A phenylalanine in a loop near the N terminus of the target, a YdhG-like domain-containing protein, marked the site addressed by a 73-residue minibinder. The rest of the site combined nonpolar helical residues with several arginines and lysines. All structures and binding effects described here came from computation, and only experiments could confirm them.

Target sequence: MSSTKTGFSDEERAAMQQRAEELRSTKGLKGAARLAKELESCVEAIDALEGTDQQVASALHRIVTEVAPDLAPKTWYGFPSYARGGNVVVFYQPASKFDTRYGTVGFQQDAALDDGPMWATSFAVVDVTDDVERRLRELVAKAAGTA

Starting binder sequence: QSELERLIKRIAARIKEFLPDLEDLEEIVRAFLNAMEETGGNPPEVIERALKSGYFDDKEEVEFVLNIIRLEL

The two are predicted to dock like this:
Amino acid sequence: MSSTKTGFSDEERAAMQQRAEELRSTKGLKGAARLAKELESCVEAIDALEGTDQQVASALHRIVTEVAPDLAPKTWYGFPSYARGGNVVVFYQPASKFDTRYGTVGFQQDAALDDGPMWATSFAVVDVTDDVERRLRELVAKAAGTA
Amino acid sequence: QSELERLIKRIAARIKEFLPDLEDLEEIVRAFLNAMEETGGNPPEVIERALKSGYFDDKEEVEFVLNIIRLEL
């Protein structure tokens, strides 16, 4: 259903407000001060999660720090996210945010995951096993171009 | 007066709702619509032109505004 003349749905409005608040929180900040604020916001977003969502988001945060340290932590529509030059490369979409049965580790277009004419950009995660951690490390390293 | 001017005012009002400190909104919206027409709507080219305009602090702000414009179209 198109609502272009009636405005945003409640969910769309909440998302836009969240994003606008993120932009306002860093307005005027540059360099190290901006990175510190964005890191603080990312950690706060992770800490606000519970259960499996928090475990996956925490594991992703640690993995990125270890294998792709040039991706800077931030929030993006409230999601823990990791960006290069303001371009999100990988993020965690919590299950609790949309009441889904799994959270999602997602990759944006700057992720170097190209594999011919088709490749995966979104992964459901329901547990952080050793195998899941190994796979995420491989994906993050490849996405960031550090593999 | 025209349908285009009403569209520009509607989009500008929507942007102001979320980014109240951004000035010259009708001029910004008109520039985006012109860029979209000239580039066939190619997002990297539209974003590049918007960054050169001087209205924005960074690319993320440009992307947010472009998203609002696309949702209102």
């Amino acid at each position: 259903m198109s609502s272009t003349k009636t405005g945003f749905s409640d969910e769309e409005r909440a998302a836009m407000q969240q994003r606008a608040e993120e932009l306002r929180s860093t307005k005027g900040l540059k360099g190290a001060a901006r990175l510190a604020k964005e890191l603080e916001s990312c950690v706060e977003a992770i800490d606000a999660l519970e259960g499996t969502d928090q475990q996956v988001a925490s594991a992703l945060h640690r993995i990125v720090t270890e294998v792709a340290p040039d991706l800077a932590p931030k929030t993006w529509y409230g999601f823990p996210s990791y960006a290069r030059g303001g371009n999100v490369v990988v993020f965690y979409q919590p299950a609790s945010k949309f009441d889904t049965r799994y959270g999602t580790v997602g990759f944006q277009q700057d992720a170097a995951l190209d594999d011919g004419p088709m490749w995966a950009t979104s992964f459901a995660v329901v547990d952080v096993t050793d195998d899941v951690e190994r796979r995420l490390r491989e994906l993050v390293a490849k996405a960031a171009g550090t593999a | 007066q025209s349908e285009l001017e009403r569209l520009i005012k509607r989009i500008a009002a929507r942007i102001k709702e979320f980014l109240p400190d951004l000035e010259d909104l009708e001029e910004i919206v008109r520039a985006f619509l012109n860029a979209m027409e000239e580039t066939g709507g190619n997002p990297p080219e539209v974003i590049e032109r918007a960054l050169k305009s001087g209205y924005f602090d960074d690319k993320e702000e440009v992307e947010f505004v472009l998203n609002i414009i696309r949702l209102e179209l």

That phenylalanine, target F8, initially lay against binder R14, F18 and L71. From the binder's first helix, F18 also reached target R13, M16 and Q17, while E17 paired with target R13. From its fourth helix, F64 covered target M16, R19, A20 and L23, and E60 formed salt bridges with target R19, R34 and K74. Each mutant was made from, and compared with, the working design, meaning the best sequence up to that point.

The F64Y mutant ranked lower than the starting design and was set aside. Tyrosine preserved the contacts with target M16, R19, A20 and L23 and added a hydrogen bond to the M16 backbone. A hydroxyl entering an interface needs room and must shed water, so the new bond may not have repaid its cost.

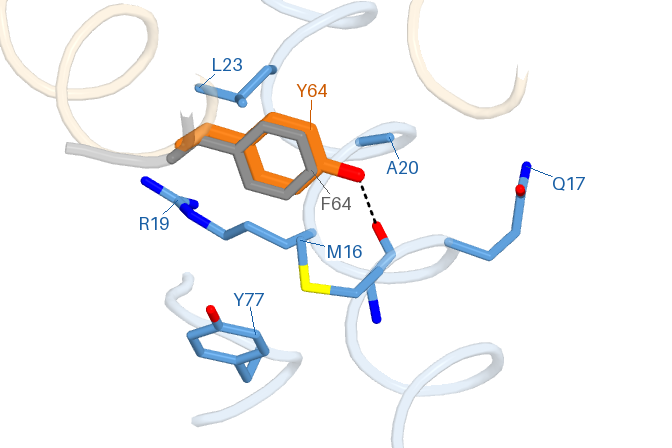
Binder substitution F64Y, with the old side chain in gray, the new one in orange, and target residues including M16, R19, A20 and L23 in blue. These views use one predicted model apiece and draw its polar contacts as dashes; only those that persist from model to model count as bonds in the text.

F64W produced a large predicted loss. Where phenylalanine had rested against the target helix, the tryptophan mutant could not be placed reliably at all. The larger indole ring probably exceeded the space available, and the starting sequence remained the working design.

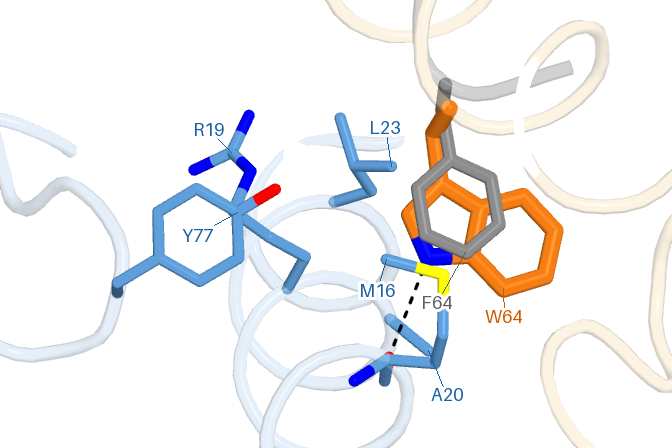
F64W beside target M16, R19, A20, L23 and Y77.

With F64L/N67A, predicted binding improved, and this mutant became the working design. Binder L64 kept target R19, A20 and L23 but gave up M16, which binder L71 now reached. Binder A67 grazed target M16 as well as Y77, which asparagine had only brushed, and binder E61 lost its salt bridge to target K27. Leucine may have fitted the helical surface better than an aromatic ring, although its effect could not be separated from that of N67A.

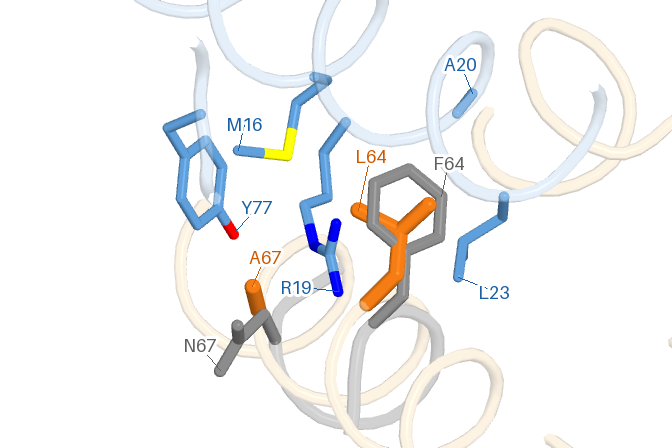
F64L/N67A with target M16, R19, A20, L23 and Y77.

V62A gave a predicted gain and was carried forward. Neither valine nor alanine at this fourth-helix position made lasting contact with the target, so the interface offered no explanation. Alanine favors helices more than the β-branched valine does, and it may have steadied the helix bearing binder E60 and L64.

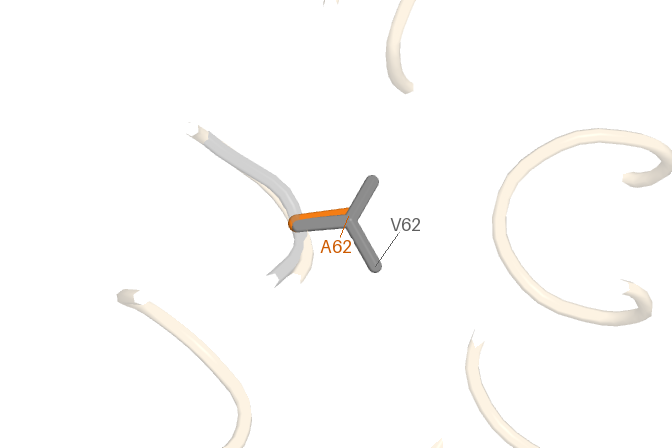
V62A in the binder, with no target residue near enough to be drawn.

D58S was predicted to be damaging. The aspartate, in a binder loop, had formed a salt bridge with target R34, whereas serine made no persistent contact. Binder D57 gained a bridge to target K27, and binder E60 was no longer close to the like-charged target E38, but these changes apparently did not compensate. D58 was retained.

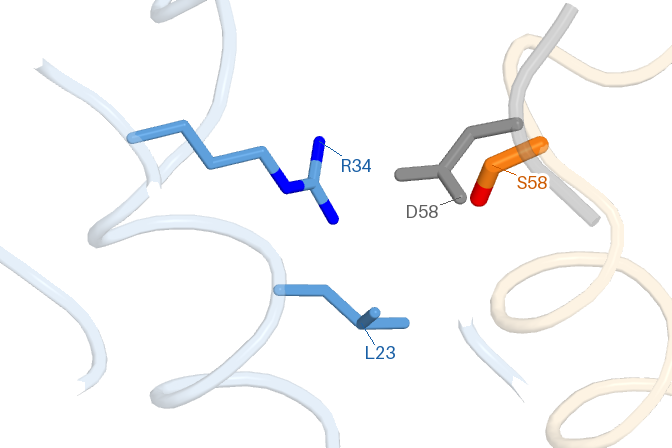
D58S near target L23 and R34.

The F18P/E61F mutant was far less likely to bind, by the model, and was discarded. Binder F18 had contacted target F8, R13, M16 and Q17 and made a backbone hydrogen bond to R24, while binder E61 had only skimmed target L23. No dependable bound arrangement emerged for the mutant. Proline removes the aromatic surface and can distort a helix, making it the likelier cause, though E61F could have contributed.

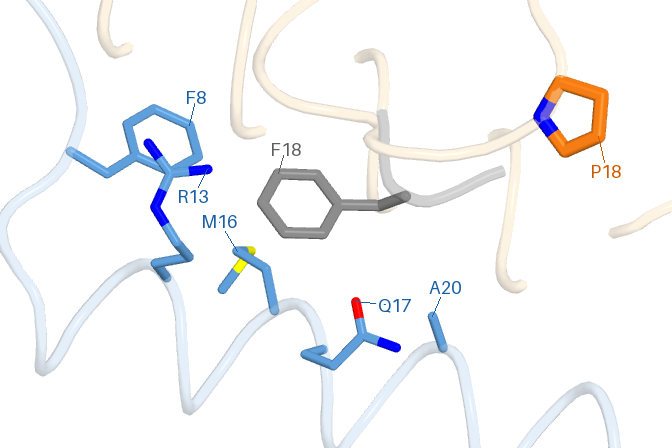
F18P, with the mutant overlaid on the earlier design's pose, among target F8, R13, M16 and Q17.

F18I/I68V ranked below the working design and was not kept. Binder I18 still met target F8 and M16 but lost R13, Q17 and the hydrogen bond to R24. In the binder's fourth helix, V68 maintained the contact with target M16 and added F8. Both replacements were hydrophobic, so the loss may have reflected shape, with isoleucine covering less of the surface than the ring had.

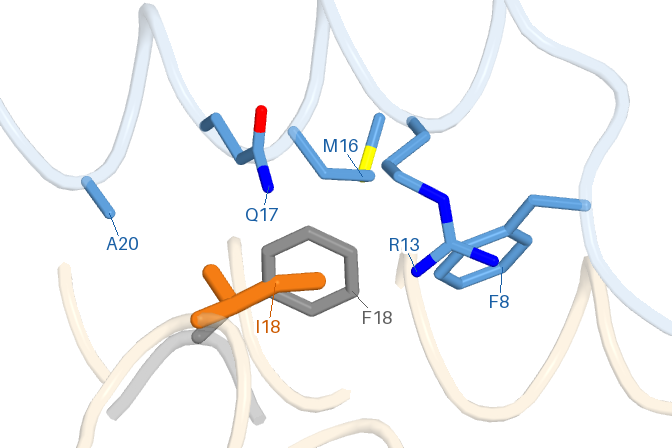
F18I against target F8, R13, M16 and Q17.

R14A/E61V was predicted to be advantageous, and both substitutions entered the working design. Binder A14 still lay against target F8 but no longer put a positive charge beside target R13. Binder V61, like the glutamate before it, made only glancing contact with target L23. Relief of charge repulsion was a plausible reason for the gain, although neither substitution was tested alone.

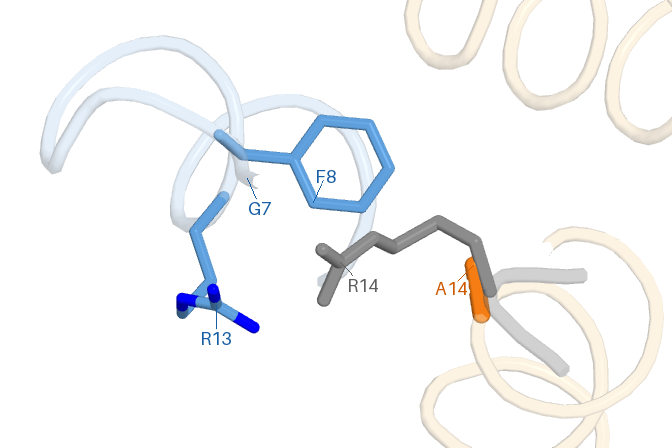
R14A next to target G7, F8 and R13.

The Q1S/E72A mutant ranked higher and was adopted. The binder's first residue had no regular contact with the target in either form, and position 72, at the end of the fourth helix, touched target F8 both before and after. The contacts therefore left the gain unexplained. One possibility was that a small nonpolar group made a better neighbor for the ring than a carboxylate.

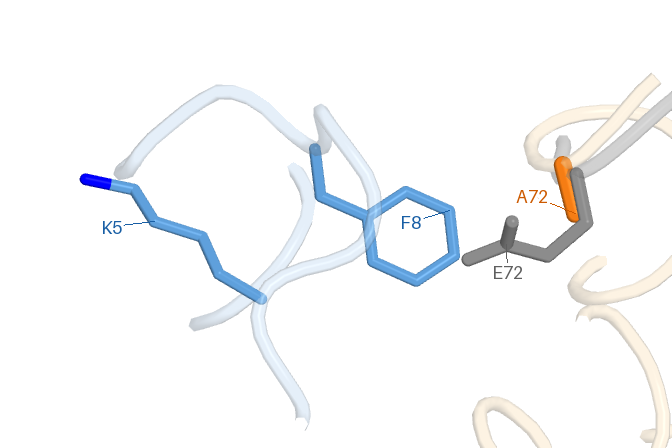
E72A alongside target K5 and F8.

Predicted binding was reduced by V46S/V61E, so both valines stayed. Restoring glutamate at binder position 61 left the marginal contact with target L23 as it was, and position 46, in the binder's third helix, engaged the target in neither form. Serine might have weakened the binder's own packing, or valine might have suited position 61 better; the contacts could not decide.

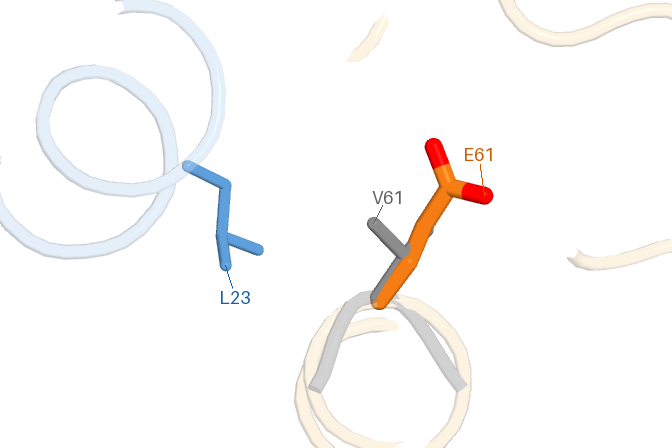
V61E beside target L23.

K16H/D21E left predicted binding essentially unchanged, and the working design stood. Binder position 16, in the first helix, remained out of steady contact. Lengthening the acidic loop residue at binder position 21 moved its salt bridge from target K27 to R24, while binder A72 lost touch with target F8. Exchanging one basic partner for another may have been a roughly even trade.

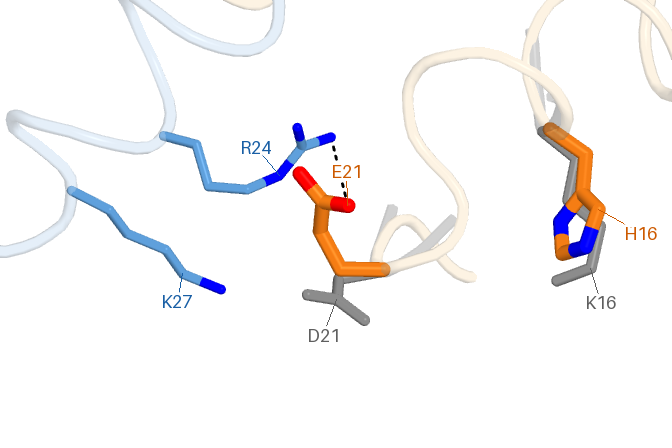
K16H/D21E with target R24 and K27.

K59L/E63Y, both in the fourth helix, brought a predicted loss and was dropped. Binder K59 had formed a hydrogen bond with target N87, but leucine merely brushed target G85 and G86. Tyrosine at binder position 63 engaged target N87 no more closely than glutamate had. Although binder E60 gained a contact with target G86, the substitutions seemed to give up a polar interaction for little new packing.

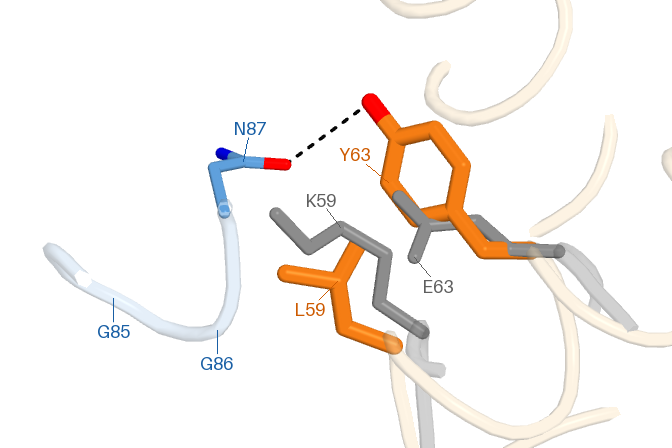
K59L/E63Y near target G85, G86 and N87.

By the model, F18Y/K59E was less likely to bind, and it too was left behind. Binder Y18 held target F8, M16 and Q17 but lost R13 and the hydrogen bond to R24, and binder A14 slipped from target F8. Binder E59 kept only a faint contact with target N87 in place of the hydrogen bond. With interactions lost at both positions, either substitution could have been responsible.

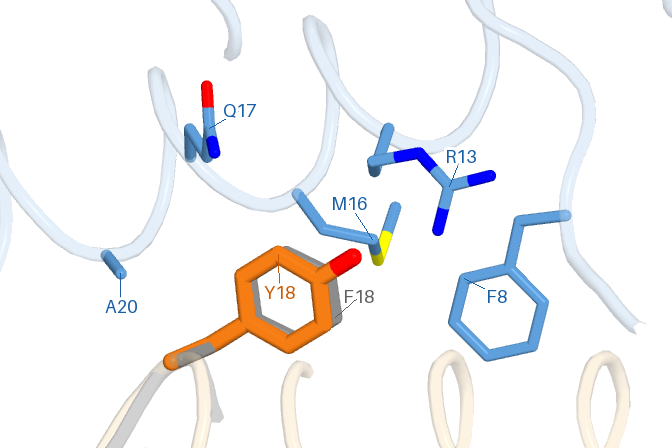
F18Y among target F8, R13, M16 and Q17.

E17D/L64I ranked far lower and was rejected. Binder E17 had paired with target R13, and binder L64 had nestled against target R19, A20 and L23, but the mutant's position on the target was uncertain. Aspartate shortens the reach of a charge, and isoleucine moves a branch next to the backbone. Either could have spoiled the fit, conservative as both substitutions looked.

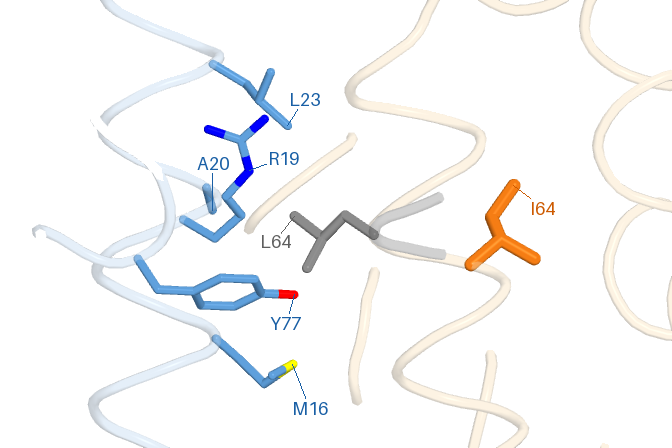
L64I, with the mutant superimposed on the earlier design's pose, beside target M16, R19, A20 and L23.

For E60Y/A72Y, the predicted loss was large, and neither substitution was kept. Binder Y60 lay against target L23 and G86 but forfeited the salt bridges to R19, R34 and K74. Binder D58 also lost target R34, and binder L71 lost target E12. Binder Y72 retained target F8 and added packing and a backbone-to-backbone hydrogen bond with target K5. The loss of the charge network probably outweighed these additions.

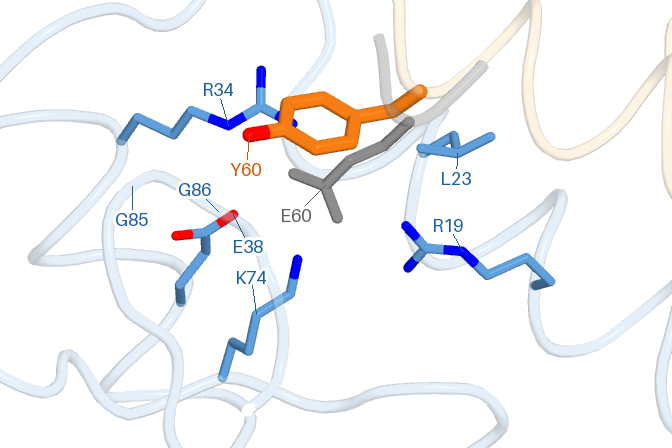
E60Y amid target R19, L23, R34, E38, K74 and G86.

A72L was predicted to be tolerated, ranking about level with the working design, which kept its alanine. Leucine contacted target F8 as alanine had, and binder D57 gained a backbone hydrogen bond to target K30. Extra nonpolar bulk at this end of the helix appeared to offer no advantage.

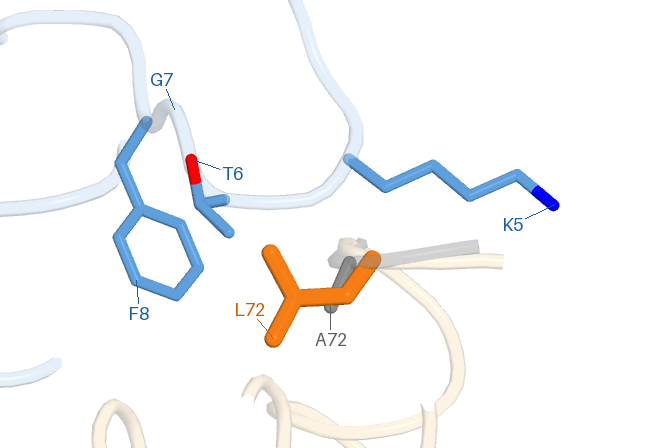
A72L along target K5, T6, G7 and F8.

F18Y/I68L reduced predicted binding and was not carried forward. Binder Y18 again lacked the contact with target R13 and the hydrogen bond to R24. Binder L68 reached target F8 as well as M16, but binder A14 and A72 both lost F8. The recurring pattern suggested that tyrosine fitted position 18 less well than phenylalanine, although a second substitution accompanied it each time.

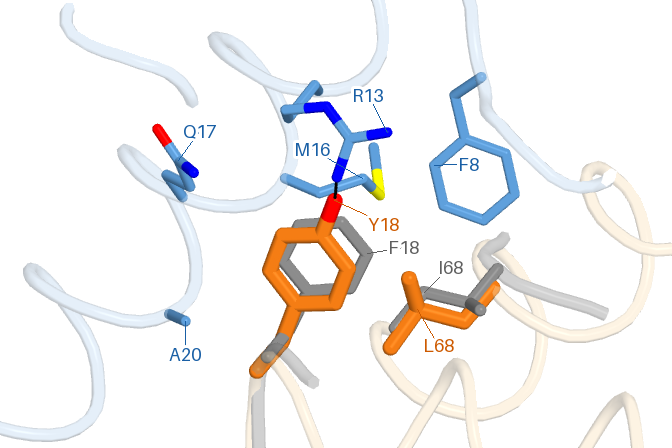
F18Y/I68L with target F8, R13, M16 and Q17.

F18M/L71R was predicted to be severely damaging, leaving the working design in place. Methionine reproduced the contacts of binder F18. Binder R71 kept target F8 and E12 and formed a salt bridge with the latter, but lost M16; meanwhile target F8 gained binder I68 and lost binder A72. These modest shifts did not readily explain so large a loss. A charge beside the nonpolar patch may have been costly, as may a flexible chain replacing a rigid ring.

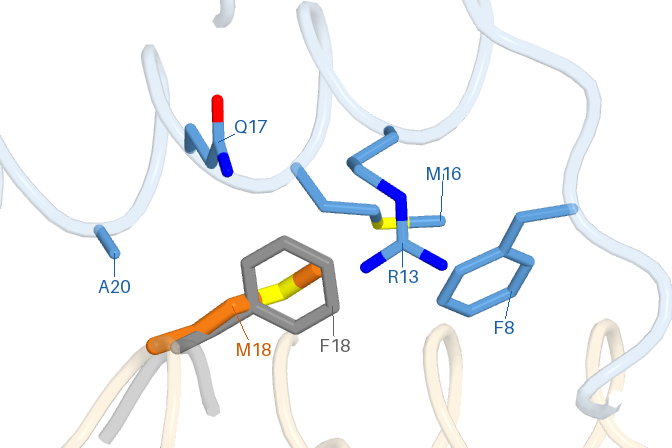
F18M against target F8, R13, M16 and Q17.

The best design overall was therefore Q1S/R14A/E61V/V62A/F64L/N67A/E72A. It ranked far above the starting binder, and its interface was predicted with confidence.

Final binder sequence: SSELERLIKRIAAAIKEFLPDLEDLEEIVRAFLNAMEETGGNPPEVIERALKSGYFDDKEVAELVLAIIRLAL

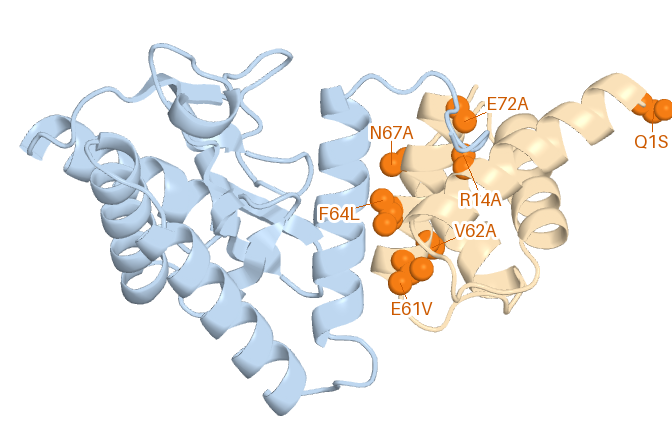
The final complex, with the target in pale blue, the binder in pale orange, and side chains that differ from the start as orange spheres.

The predictions favored a binder that covered target F8 and M16 with nonpolar side chains: F18, I68 and L71, with A14 and A72 also bordering target F8. Every mutant that replaced binder F18 ranked lower, though each carried another substitution. Against target R19, A20 and L23, the best designs placed leucine at binder position 64. Around this packing, the target's basic residues were matched by acids, with binder E60 facing target R19, R34 and K74, and binder D58, E17 and D21 facing target R34, R13 and K27, respectively. Binder K59 supplied a hydrogen bond to target N87, and alanine was preferred to valine at binder position 62, away from the interface.

The clearest things to avoid in the binder, by the model, were tyrosine or tryptophan at position 64 and loss of the acid at 58. Paired substitutions argued more tentatively against removing the charge at 60, replacing the lysine at 59, placing arginine at 14 or 71, and combining a shorter acid at 17 with isoleucine at 64.